A tryptophan on a β-strand, with aromatic neighbours to one side and acidic ones to the other, marked the site studied on the target, a DUF3224 domain-containing protein. All structures and binding outcomes were computer predictions, and none was measured.

Target sequence: MSNTATASFTLDSWDEDEWQESPDGMKFSRASVTKTFSGELEGTSRAQFLFAYGQGGAGYVGHERLDVAVNGNKGTFVLQHQAVGLISDEGGAEWHIVPGTGTDDLAGIQGTATMRKLPEGGHTFTLTYEILDEIA

Starting minibinder sequence: SKEENLRRLIEMIQIIFKAMMVPLDFELEDNEESDTFTLTFSLEGVSREITVPDDFSEALSLFNKALKEVIEELAKSR

Co-folded model of the target and the binder:
């Protein structure tokens, strides 16, 4: 049976560099981002993202290292981000815990994350996970 | 058109930021007499206006700078 943890987050810093221009308006950039999470998942994170801005679409990939307590279990893990989209369409986004990246109480954590839009505005982050303990 | 190109940039930014769980609202107004645009965006209930040219690269750079400043100011106020 999987576990869940919900949280909100705020951005603490955003450092984005443009490092290739395209003559047709396509752009590549990267960003270093930090966040603070509050809720059933509490702590901070640091992420590196790569953005691609194309004609009529965009996408990104990234790794976010969370240093958090998840329902009281403290440690770190890496969350992999990806998304692609078209201007005329809702794109897909996928957030996955990178297997083998959990530490301390979170060693063996596996799972995924989703976003949910709140009726009052804003969004919540929901982690669905299990902590697999191969050795006691 | 130049305005249409800037609106396409805004849409691409929104695609990425929505997927990152950081949805931004944008408004773009043509400053017909100065050959510039007023770009307004909102983050966490805080709005900012910036003046951008019709150049895609420069507009993105100015937006990124303004976004960084807003994020840092919000972080300090918490």
């Amino acid at each position: 049976m999987s576990n869940t943890a919900t949280a909100s987050f705020t951005l603490d810093s955003w450092d984005e560099d443009e490092w290739q221009e395209s003559p047709d308006g396509m752009k590549f950039s990267r960003a270093s981002v930090t966040k603070t999470f509050s809720g059933e998942l509490e702590g901070t994170s640091r992420a590196q993202f790569l953005f691609a801005y194309g004609q009529g679409g965009a996408g990104y990939v990234g790794h976010e290292r969370l240093d958090v307590a998840v329902n009281g279990n403290k440690g770190t893990f890496v969350l992999q981000h990806q998304a692609v989209g078209l201007i005329s369409d809702e794109g897909g986004a996928e957030w996955h815990i990178v297997p083998g990246t959990g530490t301390d109480d979170l060693a063996g954590i596996q799972g995924t994350a989703t976003m949910r839009k709140l009726p009052e505005g804003g969004h919540t982050f929901t982690l669905t996970y299990e902590i697999l303990d191969e050795i006691a | 058109s130049k305005e249409e190109n800037l609106r396409r940039l805004i849409e691409m930014i929104q695609i990425i930021f929505k997927a990152m769980m950081v949805p931004l609202d944008f408004e773009l107004e043509d400053n017909e007499e100065s050959d510039t645009f007023t770009l307004t965006f909102s983050l966490e209930g805080v709005s900012r206006e910036i003046t951008v040219p019709d150049d895609f690269s420069e507009a993105l750079s100015l937006f990124n700078k303004a976004l960084k400043e807003v994020i840092e100011e919000l972080a300090k106020s918490r």

Each trial altered the parent, the best binder up to that point, and substitutions were carried forward only where stated.

The first trial substituted M to W at position 20, in the binder's first helix, where methionine lay against target W14, F49, F51 and Y60. Predicted affinity was maintained. Tryptophan reached target F9, L11 and W95 and hydrogen-bonded to Y60, but binder M21 lost F9 and W95, so gains and losses may have cancelled.

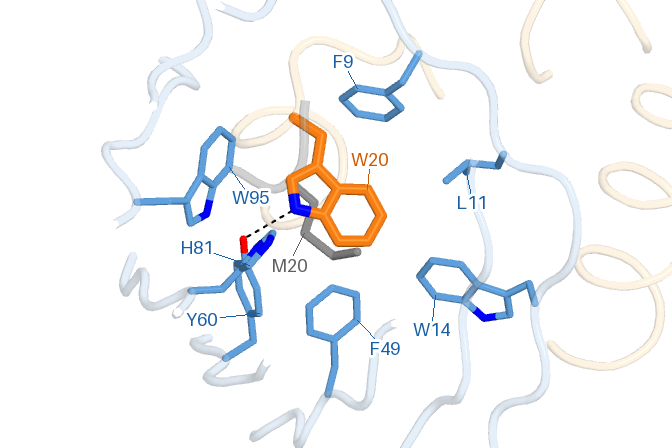
M to W at position 20, with the old side chain in gray, the new in orange, and target residues including W14, Y60 and W95 in blue. Dashes in these pictures mark polar contacts in a single prediction; the description keeps to bonds found in a majority of the models.

The second trial made M to G at position 21, a loop residue touching target F9, W95, T114, M115 and F125. The expectation was that this strengthened binding, and the variant became the parent. Glycine only grazed the target, so the contacts did not explain the gain, although a more flexible loop may have helped.

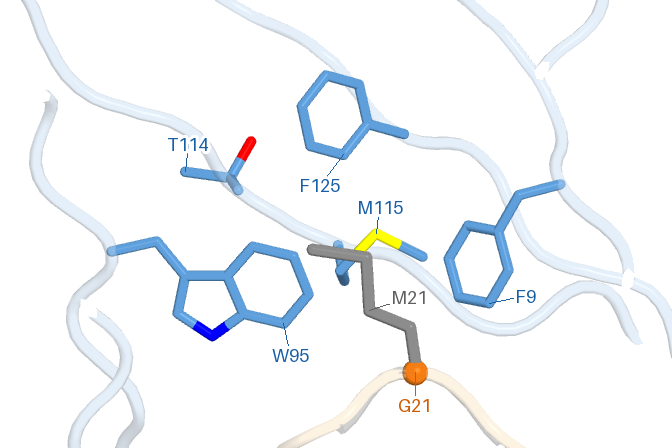
M to G at position 21, beside target F9, W95, T114, M115 and F125.

The third trial combined E to A at position 11, against target I87, with M to L at position 20, among the target aromatics. Modelled binding showed a gain over the parent, and both were kept. Each new residue retained its predecessor's partners. Removing a charge beside isoleucine or fitting leucine among the rings could have helped, but their effects were not separated.

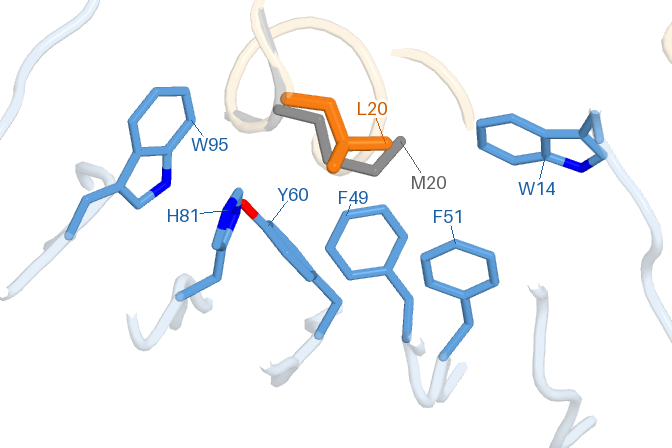
M to L at position 20, among target W14, F49, F51 and Y60.

The fourth trial paired A to F at position 11, beside target I87, with L to R at position 60, a second-helix residue resting on target K27 and Y53. Predicted affinity worsened. Phenylalanine still met I87, and arginine bonded to target E16 and Y53, but binder M12 lost I87 and binder N64 lost its hydrogen bond to E16. Either larger residue may have displaced a neighbour.

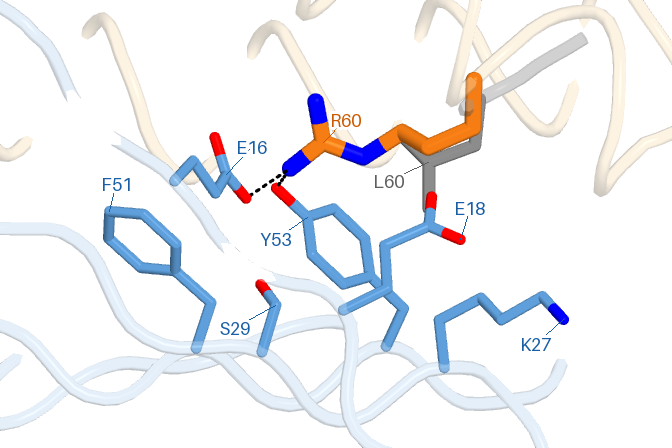
L to R at position 60, near target E16, K27 and Y53.

The fifth trial made L to V at position 67, where the second helix leaned on target W14. This was expected to weaken binding. Valine made no lasting target contact, probably because it was too short to reach the indole ring.

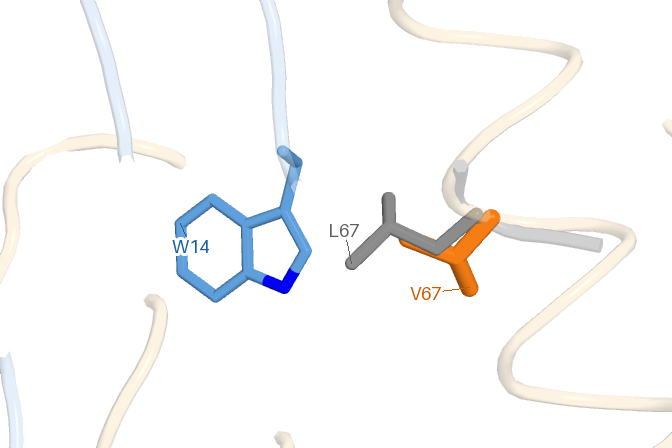
L to V at position 67, beside target W14.

The sixth trial made M to A at position 12, in the first helix, where methionine touched target G56, G57 and I87. The computed result was a gain in binding, and alanine was carried forward. It settled against target Y53, as did binder I13 and F56, suggesting that a small side chain let the helices sit closer.

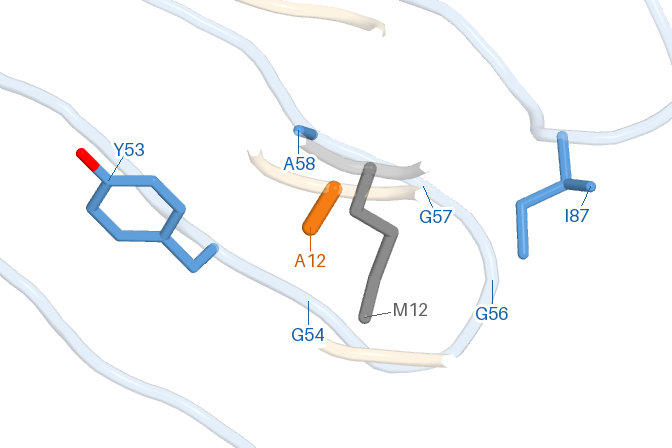
M to A at position 12, near target Y53, G56, G57 and I87.

The seventh trial made I to L at position 13, which now touched target Y53. Predicted affinity held steady. Leucine kept that contact, apparently an equivalent hydrophobic partner for the ring.

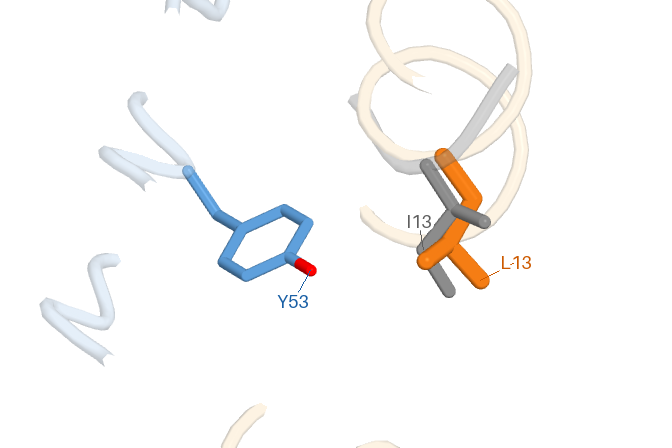
I to L at position 13, beside target Y53.

The eighth trial joined I to V at position 13, against target Y53, with V to L at position 46, a strand residue without a regular target partner. Binding was expected to remain unchanged. Valine still reached Y53 and leucine stayed off the interface, suggesting that position 13 tolerated several aliphatic shapes.

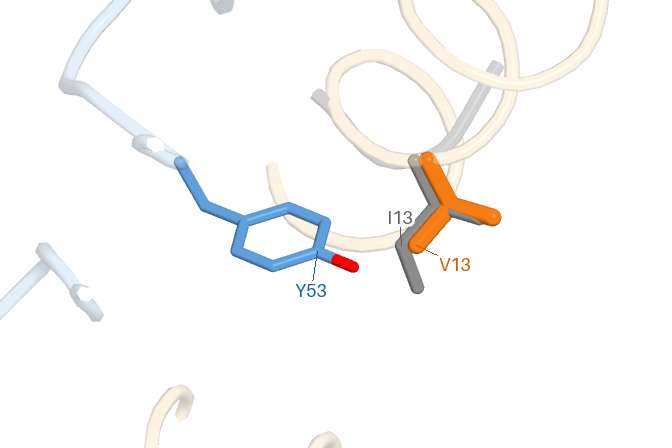
I to V at position 13, beside target Y53.

The ninth trial made L to K at position 67, against target W14. Modelled binding was on a par with the parent. Lysine preserved the contact, presumably through its methylene groups, and added a salt bridge to target E16 without evident net benefit.

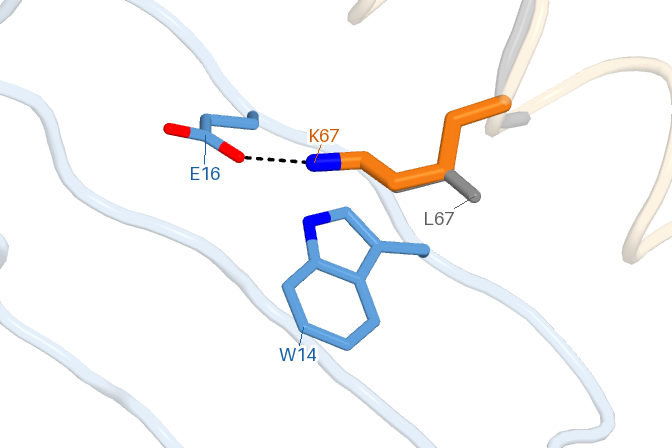
L to K at position 67, near target W14 and E16.

The tenth trial combined L to T at position 20, among target W14, F49, F51 and Y60, with A to L at position 75, where the second helix met target D12. Predicted affinity worsened sharply. Threonine lost F51, while leucine remained against D12. A small polar residue probably suited the aromatic surface poorly, although hydrophobic bulk beside aspartate may also have contributed.

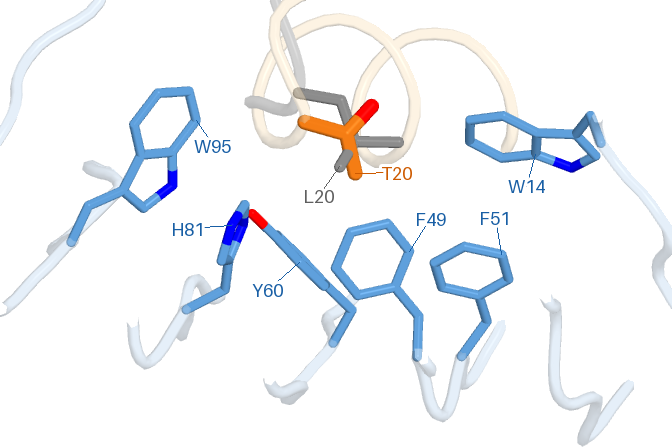
L to T at position 20, among target W14, F49, F51 and Y60.

The eleventh trial paired F to K at position 17, a first-helix contact of target W14, with A to K at position 75, beside target D12. The pair was expected to strengthen binding and was retained. Binder K17 formed a salt bridge with target D89, and binder K75 with D12. The binder also shifted, bringing its R8, I10 and A11 against target Q55, I87 and G56, respectively. Charge complementarity was a plausible cause, but neither lysine could be credited alone.

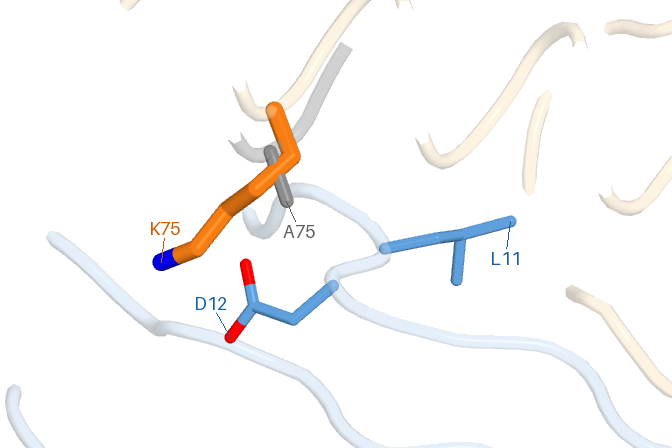
A to K at position 75, near target L11 and D12.

The twelfth trial made A to F at position 12, against target Y53. Computed binding showed a loss relative to the parent. Phenylalanine still touched Y53, but binder Q14 and K18 parted from target S88 and G92. As with methionine, bulk here may have hindered the seating of the helix.

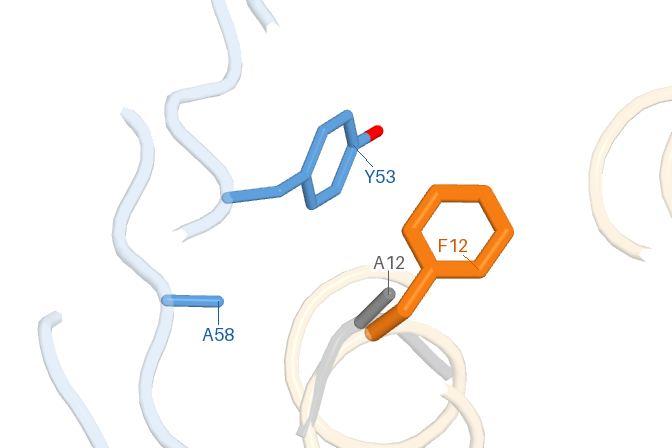
A to F at position 12, near target Y53 and A58.

The thirteenth trial made F to E at position 56, where the second helix covered target K27 and Y53. Predicted affinity was maintained. Glutamate only brushed Y53, implying that the phenylalanine contacts had contributed little.

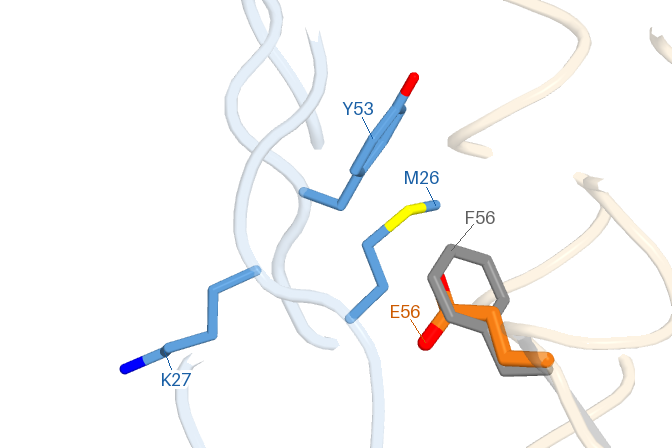
F to E at position 56, near target M26, K27 and Y53.

The fourteenth trial made L to N at position 60, another neighbour of target Y53. This was expected to leave binding unchanged. Asparagine made only glancing contact with target E16 and Y53, so hydrophobic packing here also seemed dispensable.

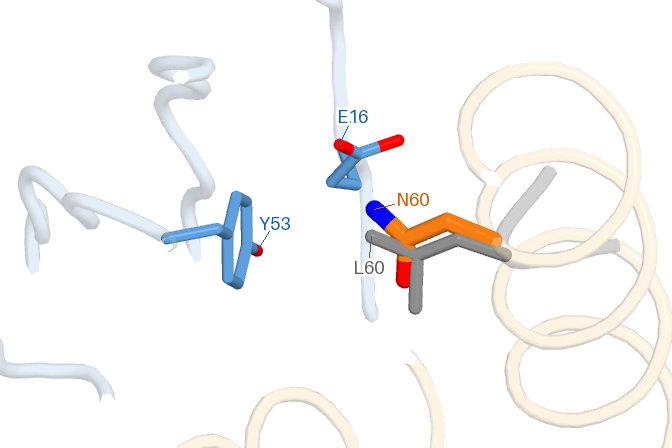
L to N at position 60, near target E16 and Y53.

The fifteenth trial made L to E at position 67, against target W14. Modelled binding fell below that of the parent. Glutamate kept the contact but lay near target E16, and the binder shifted. Since lysine had been tolerated, repulsion between the acids was the likely cause.

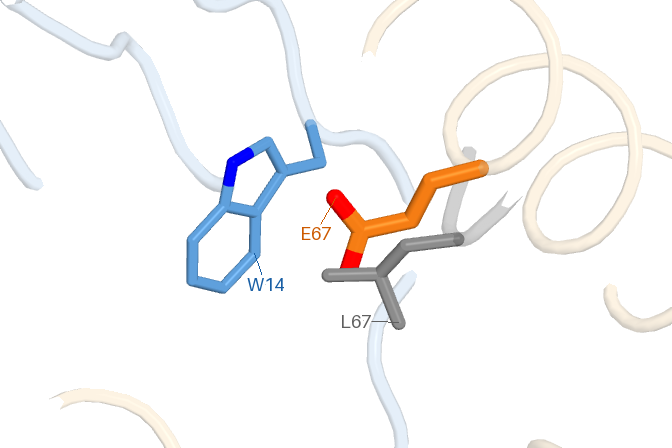
L to E at position 67, beside target W14.

The sixteenth trial combined R to T at position 8, a first-helix contact of target Q55, with L to K at position 67, against target W14. Predicted affinity stayed level. Threonine kept Q55 and hydrogen-bonded to the backbone of target G56. Lysine gave up W14 for a salt bridge with target E16, perhaps an even exchange.

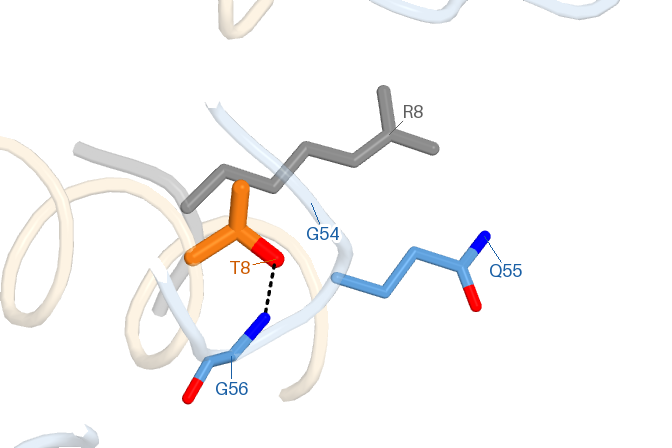
R to T at position 8, near target G54, Q55 and G56.

The best design came from the eleventh trial and was predicted to bind far better than the start. It carried the new residues A11, A12, K17, L20, G21 and K75.

Final sequence: SKEENLRRLIAAIQIIKKALGVPLDFELEDNEESDTFTLTFSLEGVSREITVPDDFSEALSLFNKALKEVIEELKKSR

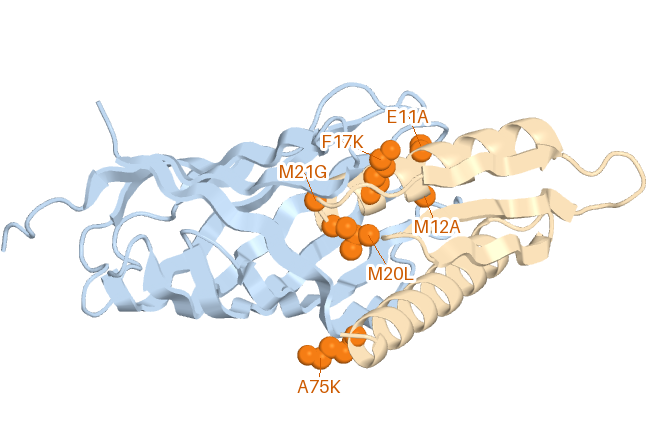
The final complex, with the target in pale blue, the binder in pale orange, and side chains differing from the start as orange spheres.

Overall, the predictions favored a hydrophobic centre bordered by positive charge. Binder I15, I16, A19 and L20 covered the target surface around W14, F49, F51 and Y60, while binder L67 and I71 met W14 from the second helix. Around them, binder K17 paired with target D89, binder K68 with target D15, and binder K75 and R78 with target D12.

Single substitutions most clearly supported small residues, alanine at position 12 and glycine at 21. Position 20 appeared to prefer a sizeable hydrophobic side chain, and position 67 accepted leucine or lysine, whereas positions 13, 56 and 60 tolerated smaller residues. The predictions argued against bulk at 12 and against valine or an acid at 67. They also disfavored threonine at 20 with leucine at 75, and phenylalanine at 11 with arginine at 60, each tested only as a pair.